How do you grip a surface where small, greasy side chains lie right beside long, charged ones? That was the problem posed by this site on the sulfur carrier protein ThiS from Chloroflexota. Its alanines and valines offered carbon to bury, while its arginines, a glutamate and exposed backbone needed either water or polar partners.

Here was the target: MSIIEIERCKQLILNVTINGELRQFSKEILLPELLKNLGVNERFIAIAYNGSVLRREEIGSVTLKDGDILELVRPVGGG

And here was the starting minibinder, 82 residues long: QQKKKKKKSSGYIRFRIKVEFKGKEYEFEMSVLRKDKGSREYRVALFLQFIENYLENNKEFSDEEDKEEFSALAKEALRAQQ

Computed backbone of the complex, before any changes:
């Protein structure tokens, strides 16, 4: 194992907490992309990004970074 | 048993908010970090932003007086759990 192998293991890992559950991503991800992966309808949610409540039009401009915290409110049973 | 993940952030509080309105039951879920005294007003603000979005995009709610009543009921339901 050489120094070059270290570079291969150092993929960017982003740790994002969503409603208290940790999720890991291999690269920066846009918030709308994350919501799509979660199956969330952004018409029927509210999001706080690191303690700041986002308006609907602000969702598309957020890129998630390591250590980011999302808190979501949604209807029960939403997929 | 289905333990989701064992790596949960300490201090998170889960709320299930139920509102009965005109013979229907609505249920919402919110999980937020419990930190200090300001956390209650933060949770109310976040939940009310959700209720505003929900009512604006839900065709069942076209009457402004109904929206106001529903919002008041939802706010009280959240406060009763805090």
């Amino acid at each position: 194992m050489s120094i070059i192998e270290i570079e291969r293991c150092k993929q960017l890992i982003l740790n994002v907490t969503i409603n208290g559950e940790l999720r890991q991503f291999s690269k920066e991800i846009l918030l709308p992309e994350l919501l799509k992966n979660l199956g969330v309808n952004e018409r029927f949610i509210a999001i706080a990004y690191n303690g700041s409540v986002l308006r609907r039009e602000e969702i598309g401009s957020v890129t998630l970074k390591d250590g980011d915290i999302l808190e979501l409110v949604r209807p029960v049973g939403g997929g | 048993q289905q333990k989701k993940k064992k790596k949960k952030s300490s201090g998170y509080i889960r709320f299930r908010i139920k509102v009965e309105f005109k013979g229907k039951e609505y249920e919402f879920e919110m999980s937020v970090l419990r930190k200090d005294k300001g956390s209650r007003e933060y949770r109310v603000a976040l939940f009310l932003q959700f209720i505003e979005n929900y009512l604006e995009n839900n065709k069942e709610f076209s009457d402004e007086e109904d929206k106001e009543e529903f919002s008041a009921l939802a706010k009280e339901a959240l406060r009763a759990q805090q």

The binder paired its second strand with the target's backbone and laid its second helix across the neighbouring surface. All structures and outcomes you will meet were computed, with no measured affinities behind them. A script chose the replacements, and each mutant was compared with the best design up to that point, which I'll call the template.

## Position 49

We began with Gln49→Glu in the binder's second helix, where glutamine rested against the target's Ala46 and Val53. Within the binder, this change made little difference to predicted affinity. Glutamate kept both contacts, which suggested that they depended on the carbon stem the two side chains share. The template stayed.

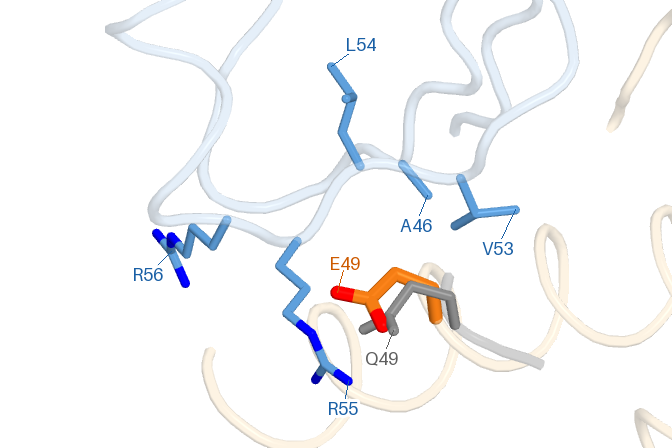
Gln49→Glu, with the old side chain gray, the new one orange, and target residues Ala46, Val53, Leu54, Arg55 and Arg56 blue. Each close-up shows one of several predicted models, with close polar atoms joined by dashes; only those that persist from model to model count as bonds in the text.

## Positions 31 and 42

Next came Ser31→Asp + Tyr42→Asn. The serine, on the second strand, touched target Asn19; the helix's tyrosine covered target Ala48, Gly51 and Glu71, hydrogen-bonding to that glutamate. Carrying this pair, the binder was predicted to bind far less readily.

Asp31 still touched Asn19, but Asn42 managed only a hydrogen bond to Gly51's backbone, and binder Val32 and Leu33 lost hold of Glu71. Removing the ring probably hurt, although the aspartate could have shared the blame.

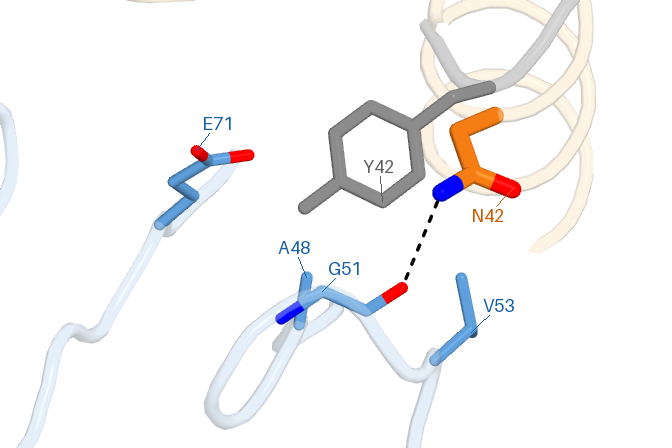
Tyr42→Asn beside target Ala48, Gly51, Val53 and Glu71.

## Position 53

Asn53→Phe replaced a helix residue that hydrogen-bonded to the backbone of target Ile45. Incorporating it sharply reduced the computed affinity. The ring leaned on target Ala46 and Arg56, but the hydrogen bond vanished and binder Gln49 slipped off Ala46. Apparently the new packing could not compensate for depriving a backbone group of its partner.

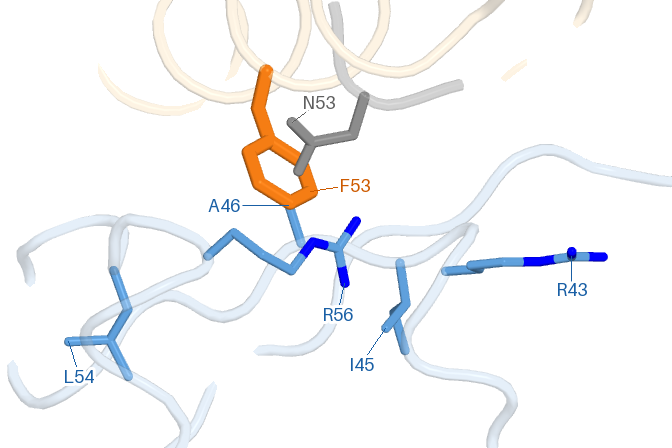
Asn53→Phe among target Arg43, Ile45, Ala46, Leu54 and Arg56.

## Position 5

Lys5→Phe took us to the binder's first helix, where lysine had no lasting contact with the target. It seemed to leave predicted affinity where it was. Phenylalanine found no partner either, presumably because it lay too far from the interface.

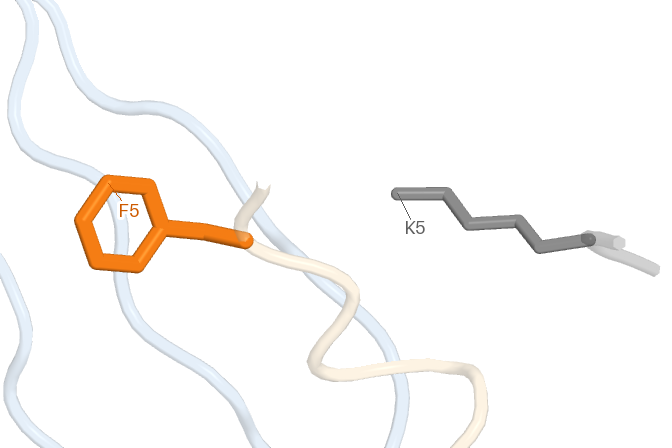
Lys5→Phe, with the old binder laid onto the new pose and no target residue near enough to draw.

## Position 57

Back on the second helix came Asn57→Ser. Asparagine lay against target Arg43 and Phe44 and hydrogen-bonded to Arg43's backbone. Within the binder, this change increased predicted affinity, and the mutant became the template.

Serine preserved those contacts and added a hydrogen bond to target Arg56. Binder Asn53 also engaged that arginine, through packing and a backbone hydrogen bond. The shorter side chain may have made room for Arg56 to settle against the helix.

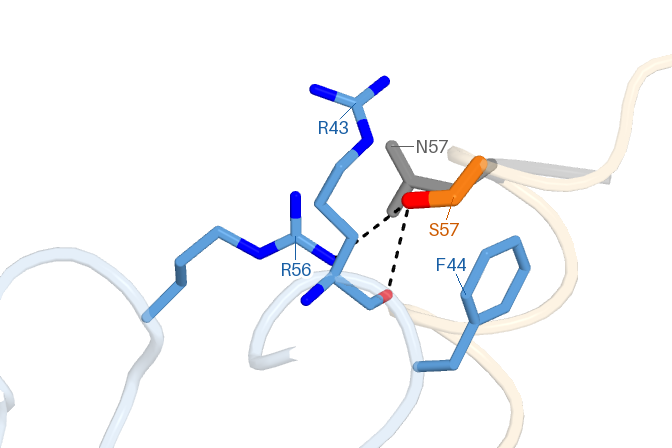
Asn57→Ser with target Arg43, Phe44 and Arg56.

## Position 31

Ser31→Ile altered the strand residue touching target Asn19. With isoleucine there, the binder was expected to bind more readily, so Ile31 joined Ser57 in the template. Its partner remained Asn19, while binder Asn53 lost its packing against target Arg56. Branched isoleucine suits strands and offers more surface, either of which might have helped; the contacts alone did not explain the gain.

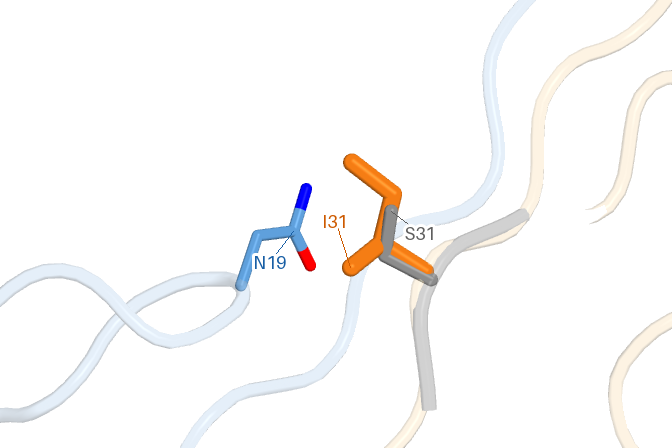
Ser31→Ile next to target Asn19.

## Position 27

Glu27→Val fell on the same strand, where glutamate touched target Val76 and shared a backbone-to-backbone hydrogen bond with it. Incorporating valine did not appreciably alter modelled affinity, and it was not kept. Both interactions survived, as you might expect when pairing runs through the main chain.

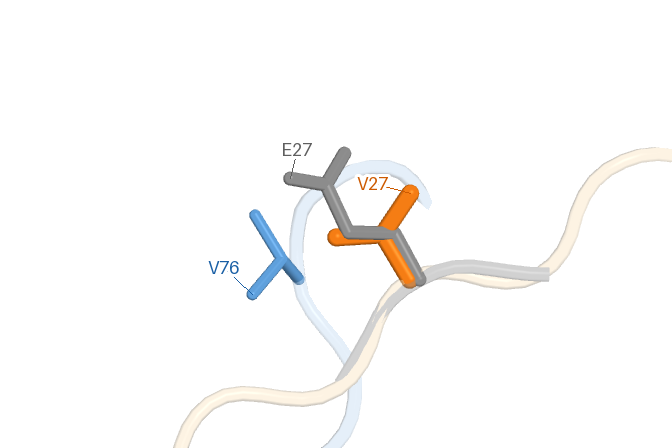
Glu27→Val next to target Val76.

## Position 50

Phe50→Tyr added one hydroxyl to a helix residue surrounded by target Phe44, Ile45, Val73, Arg74 and Pro75. That appeared to leave predicted affinity much lower.

Tyrosine kept those neighbours and even reached target Ala46, but binder Phe28 and Tyr54 lost Pro75, and binder Phe47 lost Val73. Accommodating a polar group in this greasy cluster probably pushed the surrounding rings out of place.

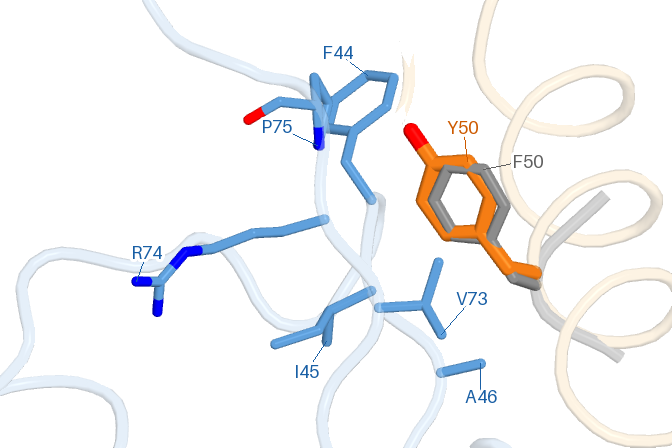
Phe50→Tyr amid target Phe44, Ile45, Ala46, Val73, Arg74 and Pro75.

## Positions 10 and 33

In Ser10→Gly + Leu33→Lys, the loop serine had no regular target partner, while the strand leucine made a backbone hydrogen bond to target Glu71. Together, the changes increased the binder's predicted affinity, and both entered the template.

Neither position gained a contact. Lysine might have complemented the nearby negative charge, or glycine might have relaxed the loop, but their contributions could not be separated.

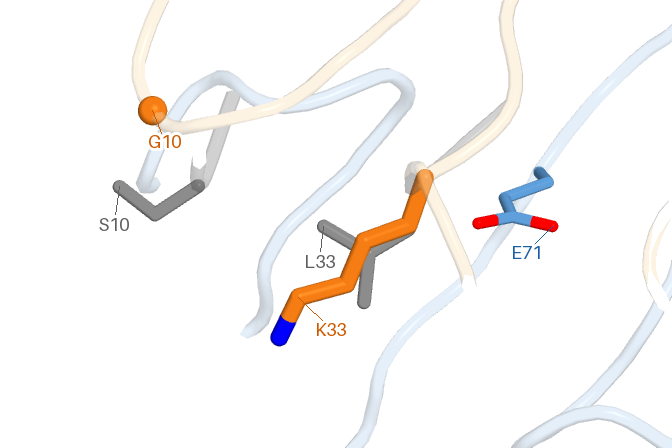
Ser10→Gly + Leu33→Lys, shown with target Glu71.

## Positions 27 and 42

Glu27→Val + Tyr42→His changed both the strand residue paired with target Val76 and the ring that now covered target Ala48, Gly51, Val53 and Glu71. So modified, the binder was predicted to bind far less readily. No reliable bound arrangement emerged, leaving no contacts to interpret. Valine's earlier neutrality cast suspicion on histidine, though that evidence came from an older template.

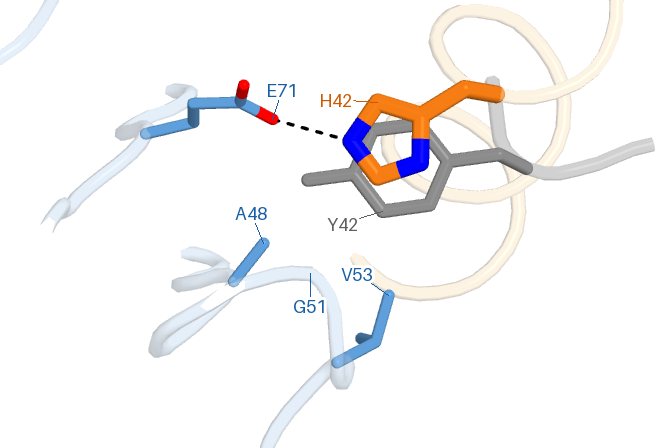
Tyr42→His from the double mutant, with target Ala48, Gly51, Val53 and Glu71.

## Positions 12 and 33

Then came Tyr12→Arg + Lys33→Arg. The first strand's tyrosine touched target Asn19, Gly20 and Glu71, and the lysine made a backbone hydrogen bond to Glu71. Incorporating the arginines reduced predicted affinity.

Arg12 kept Gly20 and bonded to Asn19's backbone, but left Glu71; Arg33 retained its bond and reached target Ile69. Meanwhile, binder Glu29 lost a salt bridge to target Arg74. The losses plausibly outweighed the gains, though neither replacement was tested alone.

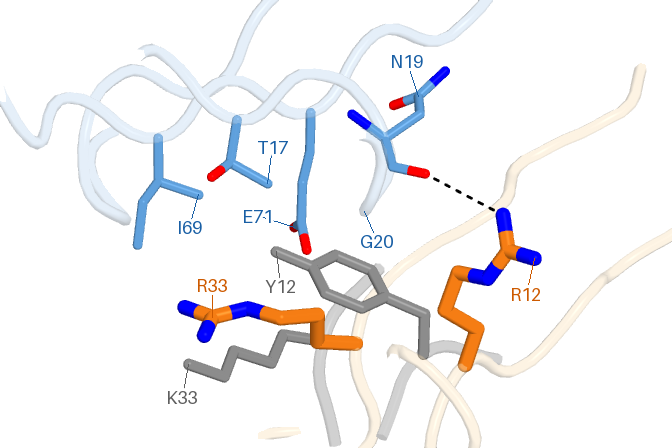
Tyr12→Arg + Lys33→Arg with target Thr17, Asn19, Gly20, Ile69 and Glu71.

## Position 42

Tyr42→His by itself revisited the ring spanning target Ala48, Gly51, Val53 and Glu71. It seemed to leave computed affinity lower. Histidine preserved the hydrogen bond to Glu71 but packed only against Gly51. I took this to mean that tyrosine's broad coverage mattered beyond its hydrogen bond.

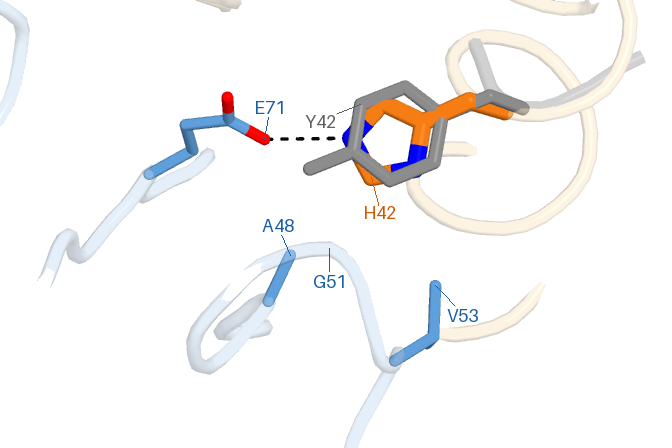
Tyr42→His facing target Ala48, Gly51, Val53 and Glu71.

## Positions 28 and 57

Phe28→Met + Ser57→Gln replaced a strand ring resting on target Pro75 and the serine that engaged target Arg43, Phe44 and Arg56. Within the binder, these changes greatly decreased predicted affinity.

Methionine merely grazed the target from Val73 to Val76. Glutamine touched Phe44 and Arg56 but made neither of serine's hydrogen bonds. Among other shifts, binder Lys33 and Asn53 lost backbone hydrogen bonds to the target. Looser packing, crowding at position 57, or both could have been responsible.

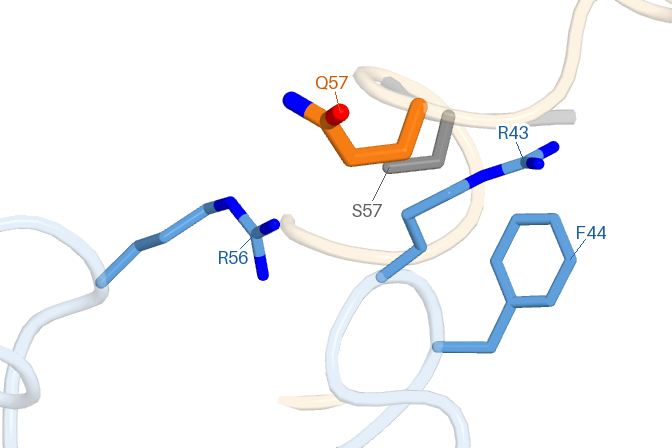
Ser57→Gln beside target Arg43, Phe44 and Arg56.

## Position 27 again

Glu27→Val returned alone on the current template, where glutamate still paired with target Val76. Bearing valine, the binder was expected to bind about as before, and the template stood. Packing and the backbone bond again persisted. Neither this replacement nor Tyr42→His alone had matched their large joint loss, hinting that the two were tolerated less well together.

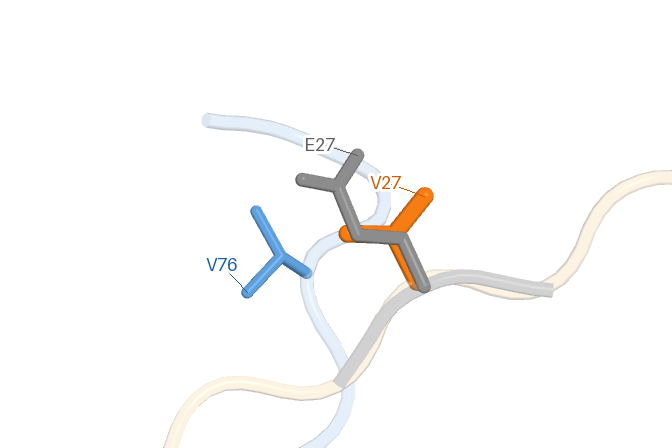
Glu27→Val alongside target Val76.

## Position 52

Glu52→Lys reversed a charge on the second helix, at a residue with no persistent target contact. Incorporating it cut predicted affinity steeply. Lysine found no partner either, yet the salt bridge between binder Glu29 and target Arg74 disappeared. Direct contacts did not explain this; perhaps the added positive charge was unwelcome near an arginine-rich site.

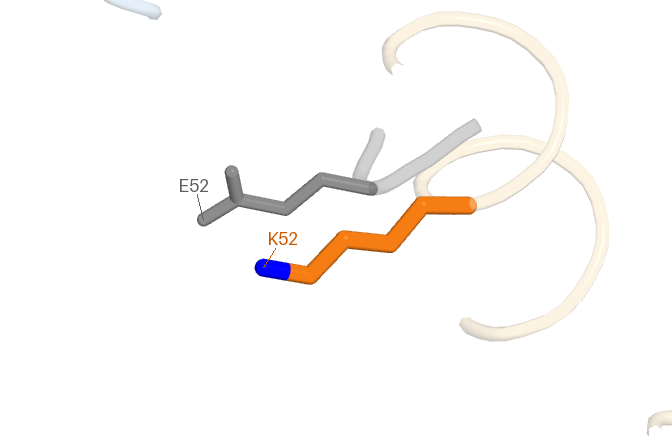
Glu52→Lys, with no target residue close enough to show.

## Position 9

Ser9→Pro changed a binder loop residue that lacked any steady hold on the target. It appeared to leave modelled affinity about where it was, and was not carried forward. Proline only brushed target Gly20, probably too lightly to matter.

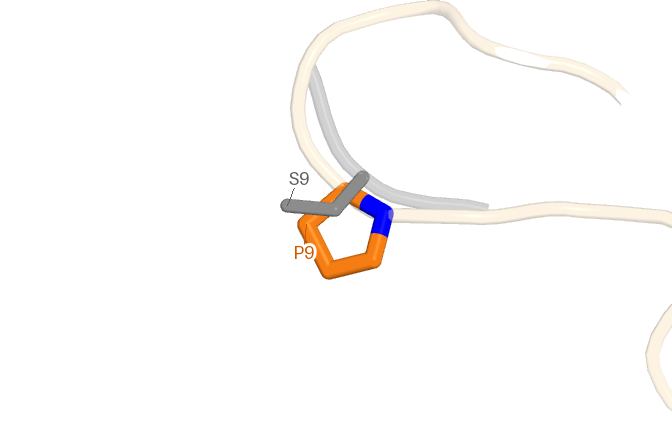
Ser9→Pro, with no target residue within drawing distance.

That left the template carrying Ser10→Gly + Ser31→Ile + Leu33→Lys + Asn57→Ser as the best design overall. It was predicted to bind far better than the start, with a confidently modelled interface.

Its sequence was: QQKKKKKKSGGYIRFRIKVEFKGKEYEFEMIVKRKDKGSREYRVALFLQFIENYLESNKEFSDEEDKEEFSALAKEALRAQQ

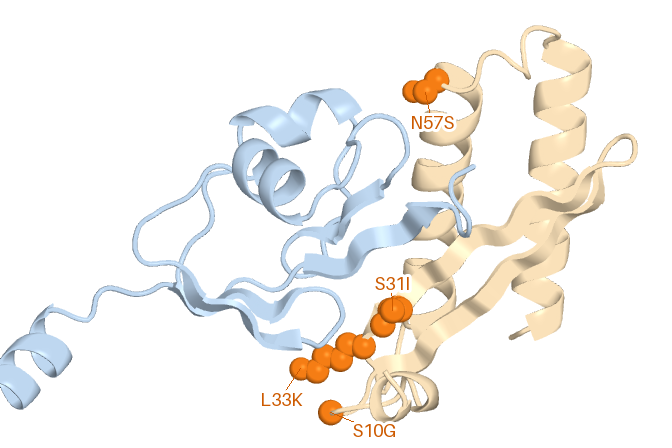
The final complex, with the target pale blue, the binder pale orange, and side chains that differ from the start as orange spheres.

So what did this target want? The predictions favored a binder strand whose backbone, at positions 27, 29 and 33, bonded to target Val76, Arg74 and Glu71. Position 27 accepted glutamate or valine, Glu29 supplied a salt bridge, and position 31 preferred isoleucine to serine. Lys33 was favored in company with Gly10.

Beside that strand, the predictions favored close hydrophobic packing: binder Phe28, Met30, Leu46, Phe50 and Tyr54 around target Val73 and Pro75, with tyrosine at 42, and perhaps at 12, reaching Glu71. Farther along the helix, they favored compact polar side chains, Asn53 and Ser57, to meet the target's backbone and Arg56.

The things to avoid, by these predictions, were a hydroxyl on the binder's ring at 50, a smaller residue at 42, a bulky hydrophobe at 53, and a positive charge at 52, even though that position had no steady contact with the target.